# Design review: a minibinder for a Micrococcaceae helix-turn-helix transcriptional regulator

Target sequence: MRLKNRDLLRAMVIVQEDVDTARKTGRPIPASKTPQRALADRAGVTGGFINHLTSGRRKSCEPRTAERISEALQIPLDVLFDSDETHGRSKKVSPKK

Starting binder: SRIEAIRRELRELRREYYALYRLLNAGGVSMTTRISAILRNYRVGQRMNELFEALEEEEEAAQ

The two are predicted to dock like this:
């Protein structure tokens, strides 16, 4: 499945910018944000994998991983990921006719 | 002045940032509202970071 809203993912996951900003300004990290390690554990991937999604180095993941990320963030799967387009690359079946 | 304009916008953004922070912590909003608030809070934070950098540049130029 392809990540279709990287900004939303970055808005929901703690990135280094958030830590630096909180230290610099005293601004709290929003409670809605999840630590990268916690999300990675719930999705069954490494922390580096989550960092690659938030940075844009990785643009897709397996469907089960996308489901687990979406469940962990309490966001509908199709808000974060393109399910049909990602599956369609290797399993596309045309329902013509 | 530019410095005063930047500081005023930062104050407005901080108010919005904390309002969104409280909304998201409290919960009890629709999924659509939650997603919009998350994205807006993210963009407010990005704008504040840009303004902090601009303020540093303006303060250095004024030395």
């Amino acid at each position: 499945m392809r990540l279709k809203n990287r900004d939303l993912l970055r808005a929901m996951v703690i990135v280094q910018e958030d830590v630096d900003t909180a230290r610099k300004t005293g601004r709290p990290i929003p409670a809605s944000k999840t630590p990268q390690r916690a999300l990675a554990d719930r999705a069954g991937v490494t922390g580096g994998f989550i960092n690659h999604l938030t940075s844009g180095r990785r643009k897709s993941c397996e469907p089960r991983t996308a489901e687990r990320i979406s469940e962990a963030l309490q966001i509908p799967l199709d808000v974060l990921f393109d399910s049909d387009e990602t599956h369609g690359r290797s399993k596309k079946v045309s329902p013509k006719k | 002045s530019r410095i005063e304009a930047i500081r005023r916008e930062l104050r407005e953004l901080r108010r919005e940032y904390y309002a969104l922070y409280r909304l998201l912590n409290a919960g009890g909003v629709s999924m659509t509202t939650r997603i919009s608030a998350i994205l807006r809070n993210y963009r407010v934070g990005q704008r504040m970071n840009e303004l902090f950098e601009a303020l540093e540049e303006e303060e250095e130029a004024a030395q």

Every structure and outcome here comes from computation, not from a laboratory measurement.

## Glutamate in place of Asn49

With glutamate in place of the binder's Asn49, predicted binding is weaker, so the starting design remains the baseline. From the binder's second helix, asparagine hydrogen-bonds to target Glu17 and Arg27. Glutamate trades both for packing and a hydrogen bond with target Thr21. An amide can both donate and accept hydrogen bonds, which probably suits the oppositely charged pair better.

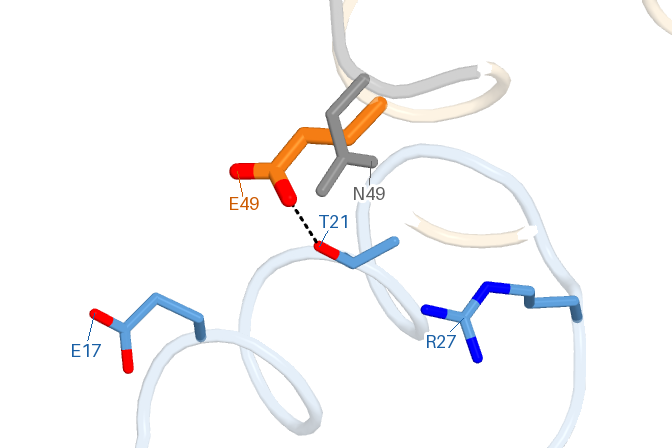
Glutamate (orange) in place of Asn49 (gray), with target Glu17, Thr21 and Arg27 (blue). Here and below, any dashes link polar atoms that lie close in one sampled model; the description keeps to bonds found in a majority of the models.

## Aspartate in place of Leu39, glutamine in place of Asn49

This variant is predicted to bind much worse and is dropped. In the baseline, Leu39 of the second helix rests against target Asp7 and Leu8; the variant cannot be placed reliably on the target. Aspartate may be repelled by Asp7, and glutamine may be too long for asparagine's hydrogen bonds, but the effects cannot be separated.

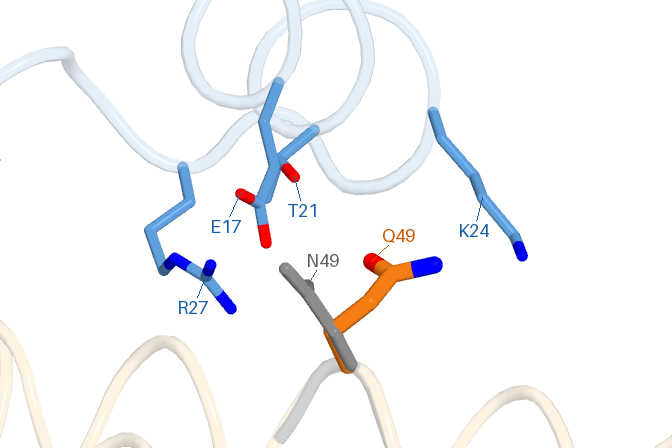
Glutamine in place of Asn49, overlaid on the baseline pose, with target Glu17, Thr21, Lys24 and Arg27.

## Leucine in place of Ile38

The Leu38 variant is expected to be a weaker binder, and the baseline stands. Ile38, on the second helix, contacts target Leu8, Ala11 and Met12. Leucine keeps Leu8 and Met12 but loses Ala11, suggesting that branching affects the fit to this hydrophobic patch.

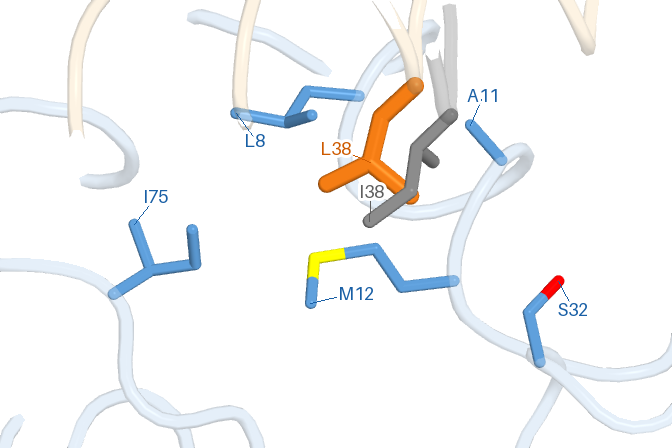
Leucine in place of Ile38, with target Leu8, Ala11 and Met12.

## Tyrosine in place of Asn25, lysine in place of Ile38

Predicted binding is far weaker with this pair, and neither is kept. Asn25, on the first helix, only grazes target Ala31, whereas Ile38 sits in the hydrophobic patch. Burying a charged lysine there is a plausible cause, although no dependable complex emerges and the tyrosine could contribute.

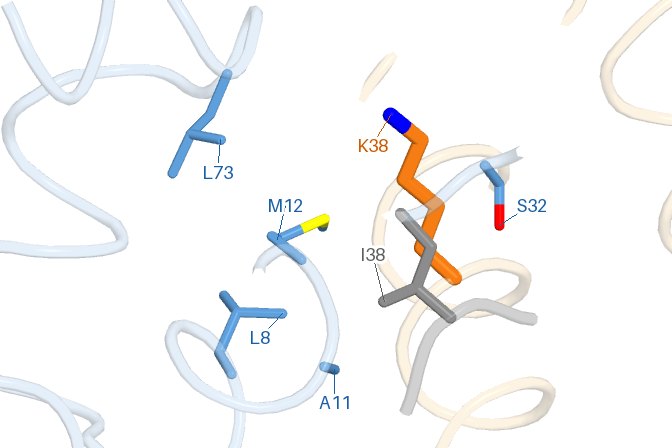
Lysine in place of Ile38, with target Leu8, Ala11 and Met12.

## Tryptophan in place of Tyr18, lysine in place of Arg34

Together these give what is expected to be a much weaker binder, and both are set aside. Tyr18 on the first helix lies against target Pro28, while Arg34 on the second hydrogen-bonds to the backbone of target Leu73 and Gln74. The variant's placement is uncertain; a bulkier ring, the loss of arginine's branched hydrogen-bonding group, or both could be responsible.

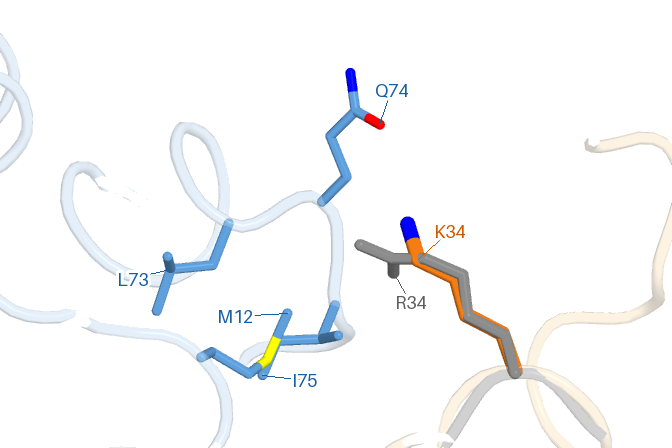
Lysine in place of Arg34, with target Leu73, Gln74 and Ile75.

## Leucine in place of Arg34

Leucine at position 34 makes predicted binding far weaker, so arginine stays. No reliable bound arrangement is found. A hydrocarbon side chain cannot donate hydrogen bonds to the target's backbone, which suggests that those bonds anchor the binder.

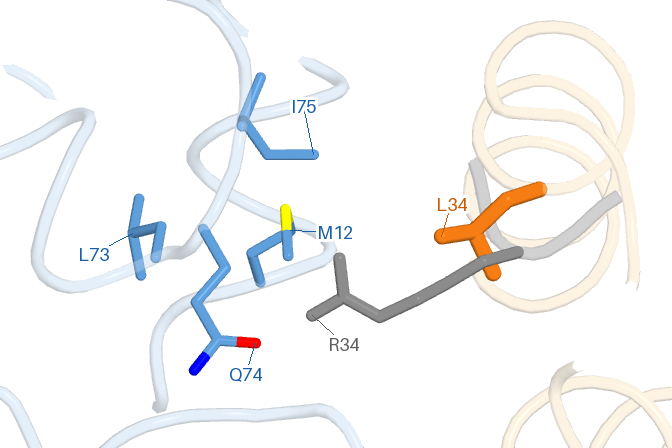
Leucine in place of Arg34, with target Met12, Leu73 and Gln74.

## Valine in place of Tyr21

The Val21 variant is predicted to bind better and becomes the baseline. Tyr21, on the first helix, packs against target Pro28 and Pro30, whereas valine makes no consistent contact. Binder Tyr17 also loses its hydrogen bond to the Pro28 backbone. These losses do not explain the improvement.

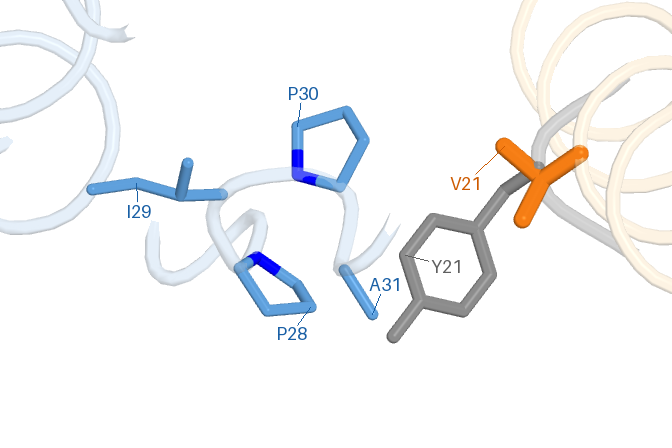
Valine in place of Tyr21, with target Pro28, Ile29, Pro30 and Ala31.

## Methionine in place of Leu39, tyrosine in place of Phe52

Predicted binding is essentially unchanged by these second-helix substitutions, which are not carried forward. Methionine meets target Asp7 and Leu8 as leucine does, and tyrosine preserves the ring's contact with target Thr25. Both retain the general character of the original side chain.

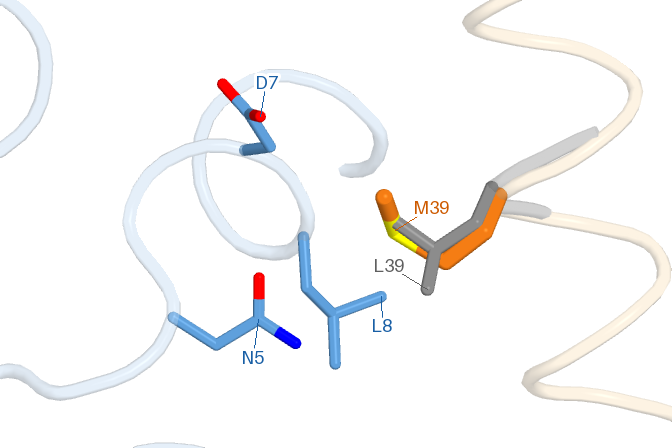
Methionine in place of Leu39, with target Asn5, Asp7 and Leu8.

## Glutamate in place of Asn49, alongside Val21

On the Val21 baseline, the Glu49 variant is predicted to bind much worse and is discarded. Asparagine here hydrogen-bonds to target Thr21 and Arg27. Glutamate keeps the Thr21 bond and forms a salt bridge with Arg27, but lies close to target Glu17, where repulsion may outweigh that gain. Binder Tyr17 also loses contact with Arg27, and binder Glu56 loses its salt bridge to target Lys24.

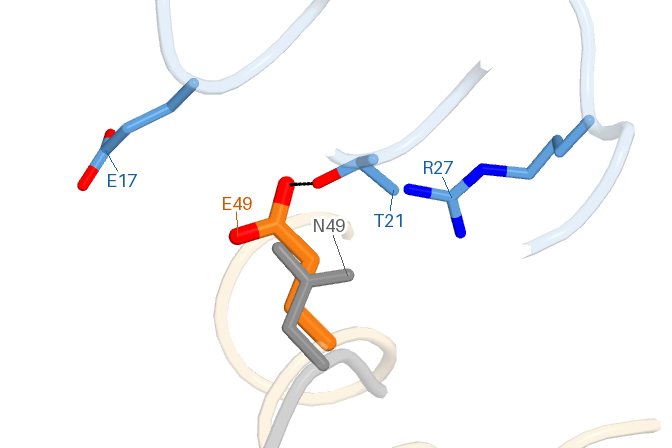
Glutamate in place of Asn49, with target Glu17, Thr21 and Arg27.

## Leucine in place of Gln46

With leucine at position 46, the design is predicted to bind about as well, and the baseline is retained. Gln46, on the second helix, only brushes target Glu17, and leucine finds no lasting partner, so the position appears peripheral.

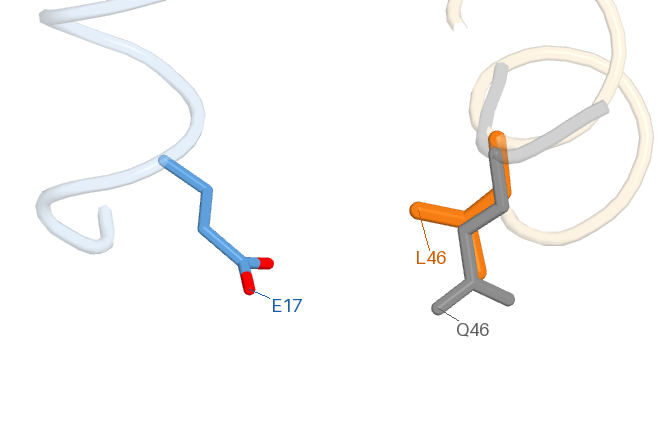
Leucine in place of Gln46, with target Glu17.

## Histidine in place of Tyr17

Histidine at binder position 17 weakens predicted binding and is not adopted. The first-helix tyrosine leans on target Arg27, while the smaller ring touches target Pro30 instead. Arg27 also loses its hydrogen bond to binder Asn49 and ends up near the like-charged binder Arg14, and binder Ile35 parts from target Ile75. A larger ring may help hold this arrangement together.

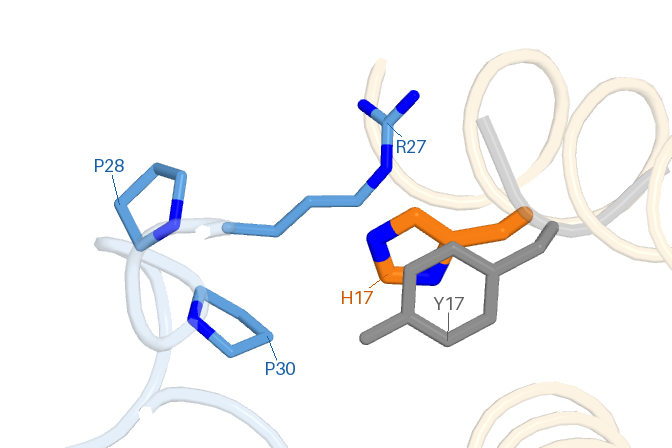
Histidine in place of Tyr17, with target Arg27, Pro28 and Pro30.

## Tryptophan in place of Tyr17, leucine in place of Ile38

This variant is expected to be a much stronger binder, and both substitutions join Val21 in the baseline. Where tyrosine reaches only target Arg27, tryptophan spans Arg27, Pro28 and Pro30. Binder Val21 now touches Pro30, and binder Asn49 gains a hydrogen bond to target Glu17. Leu38 again contacts target Leu8 and Met12 without Ala11.

A broad indole suits proline rings and the flat end of arginine, making tryptophan a plausible contributor. It is not tested alone, however, and leucine's earlier setback comes from a different baseline, so the gain belongs to the pair.

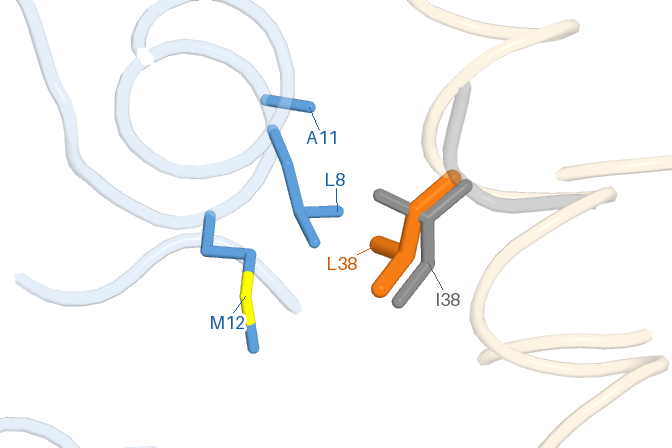
Leucine in place of Ile38, with target Leu8, Ala11 and Met12.

## Tyrosine in place of Leu39

Predicted binding is much weaker with tyrosine at position 39, so leucine remains. The variant has no trustworthy placement to compare with leucine's packing against target Asp7 and Leu8. Since flexible methionine is tolerated in a paired substitution, the rigid ring may simply be too bulky.

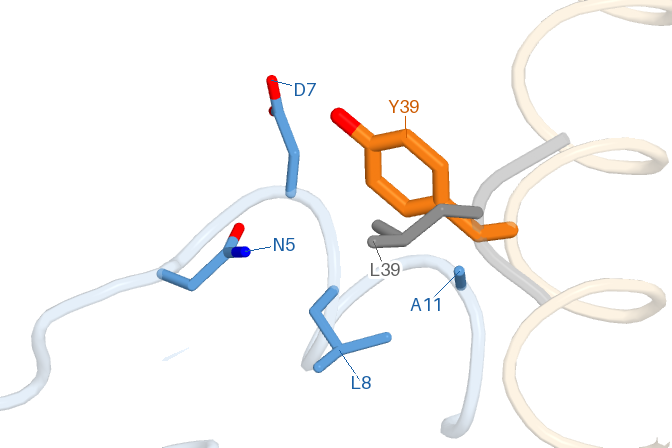
Tyrosine in place of Leu39, with target Asp7, Leu8 and Ala11.

## Phenylalanine in place of Asn41

The Phe41 variant is predicted to bind far worse and is dropped. Asn41, on the second helix, has only marginal contact with target Pro30, which does not account for so large an effect. Crowding is possible, but the modelled complex is too uncertain to show it.

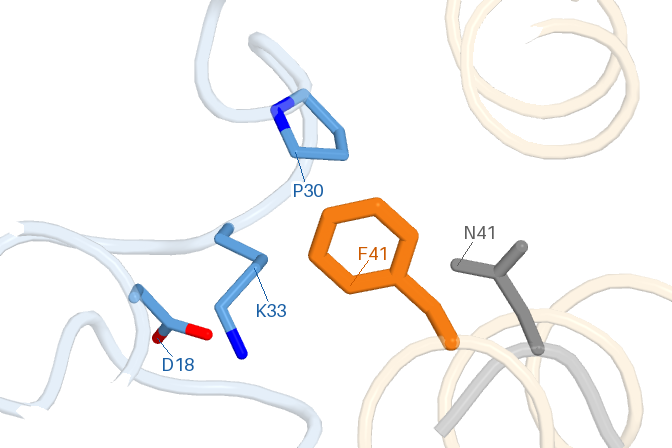
Phenylalanine in place of Asn41, with target Asp18, Pro30 and Lys33.

## Threonine in place of Ile35

With threonine at position 35, the design is expected to be a far weaker binder, and isoleucine is kept. Ile35, on the second helix, nestles among target Leu8, Ile75 and Val79. The variant does not settle convincingly on the target, probably because threonine fills less space and brings a hydroxyl into nonpolar surroundings.

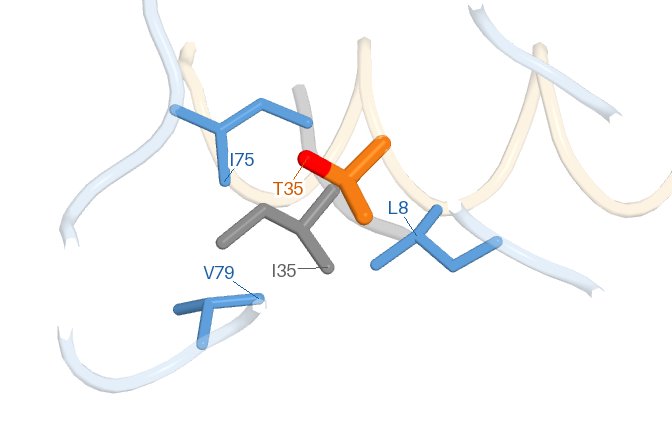
Threonine in place of Ile35, with target Leu8, Ile75 and Val79.

## Glutamate in place of Phe52

Glutamate at position 52 leaves predicted binding about level, and the baseline keeps phenylalanine. Packing against target Lys24 and Thr25 gives way to a salt bridge with target Arg27, and one interaction may compensate for the other.

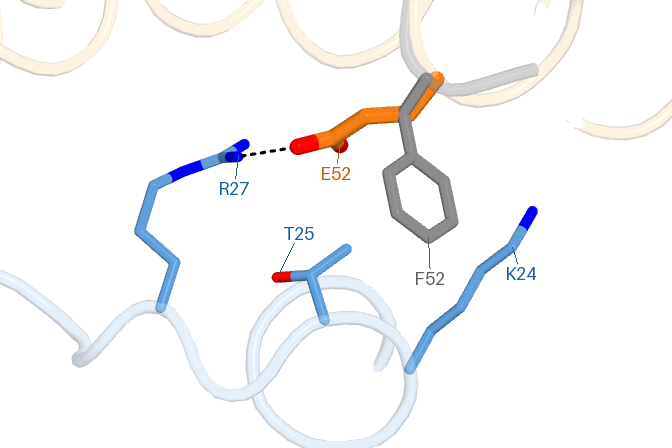
Glutamate in place of Phe52, with target Lys24, Thr25 and Arg27.

## Valine in place of Tyr18

Predicted binding is far weaker with valine at position 18, so tyrosine stays. Its ring rests on target Pro28, which a short valine may fail to reach, although the variant's own contacts cannot be assigned reliably.

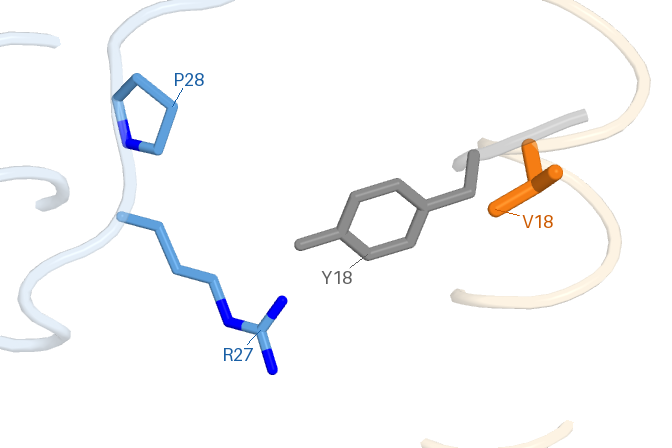
Valine in place of Tyr18, with target Arg27 and Pro28.

## The final design and what the target favors

The best design overall has tryptophan in place of Tyr17, valine in place of Tyr21 and leucine in place of Ile38. It is predicted to bind much better than the starting design, with a confidently modelled interface.

Final binder: SRIEAIRRELRELRREWYALVRLLNAGGVSMTTRISALLRNYRVGQRMNELFEALEEEEEAAQ

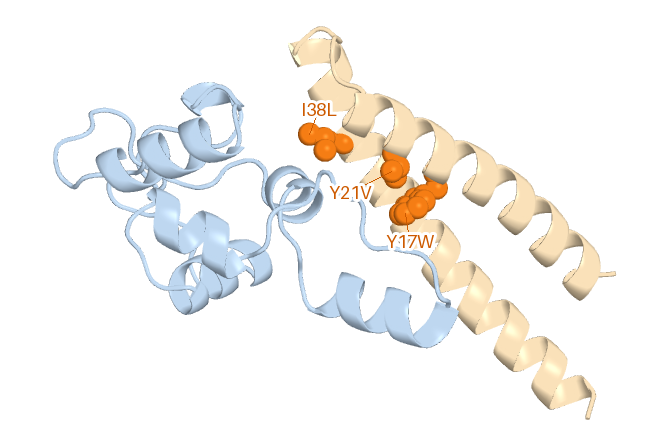
The final complex, with the target pale blue, the binder pale orange and the substituted side chains as orange spheres.

On the binder's first helix, the predictions favor aromatic rings against the target loop from Arg27 to Pro30: tryptophan at 17, tested only together with Leu38, and tyrosine at 18. At 21, the smaller valine is preferred to tyrosine.

On the second helix, they favor arginine at 34 for the backbone of target Leu73 and Gln74, and aliphatic side chains at 35, 38 and 39 around target Leu8. Neutral asparagine at 49 suits target Glu17, Thr21 and Arg27. Binder Met31, Tyr42 and Met48 add packing, and Glu53 and Glu56 pair with target Lys24, but their importance is untested. Positions 46 and 52 tolerate the replacements tried.

The predictions argue against glutamate at 49, smaller side chains at 17 or 18, leucine at 34, a polar residue at 35 and bulky rings at 39 or 41. Charges at 38 or 39 also look unfavorable, though that evidence comes only from paired substitutions.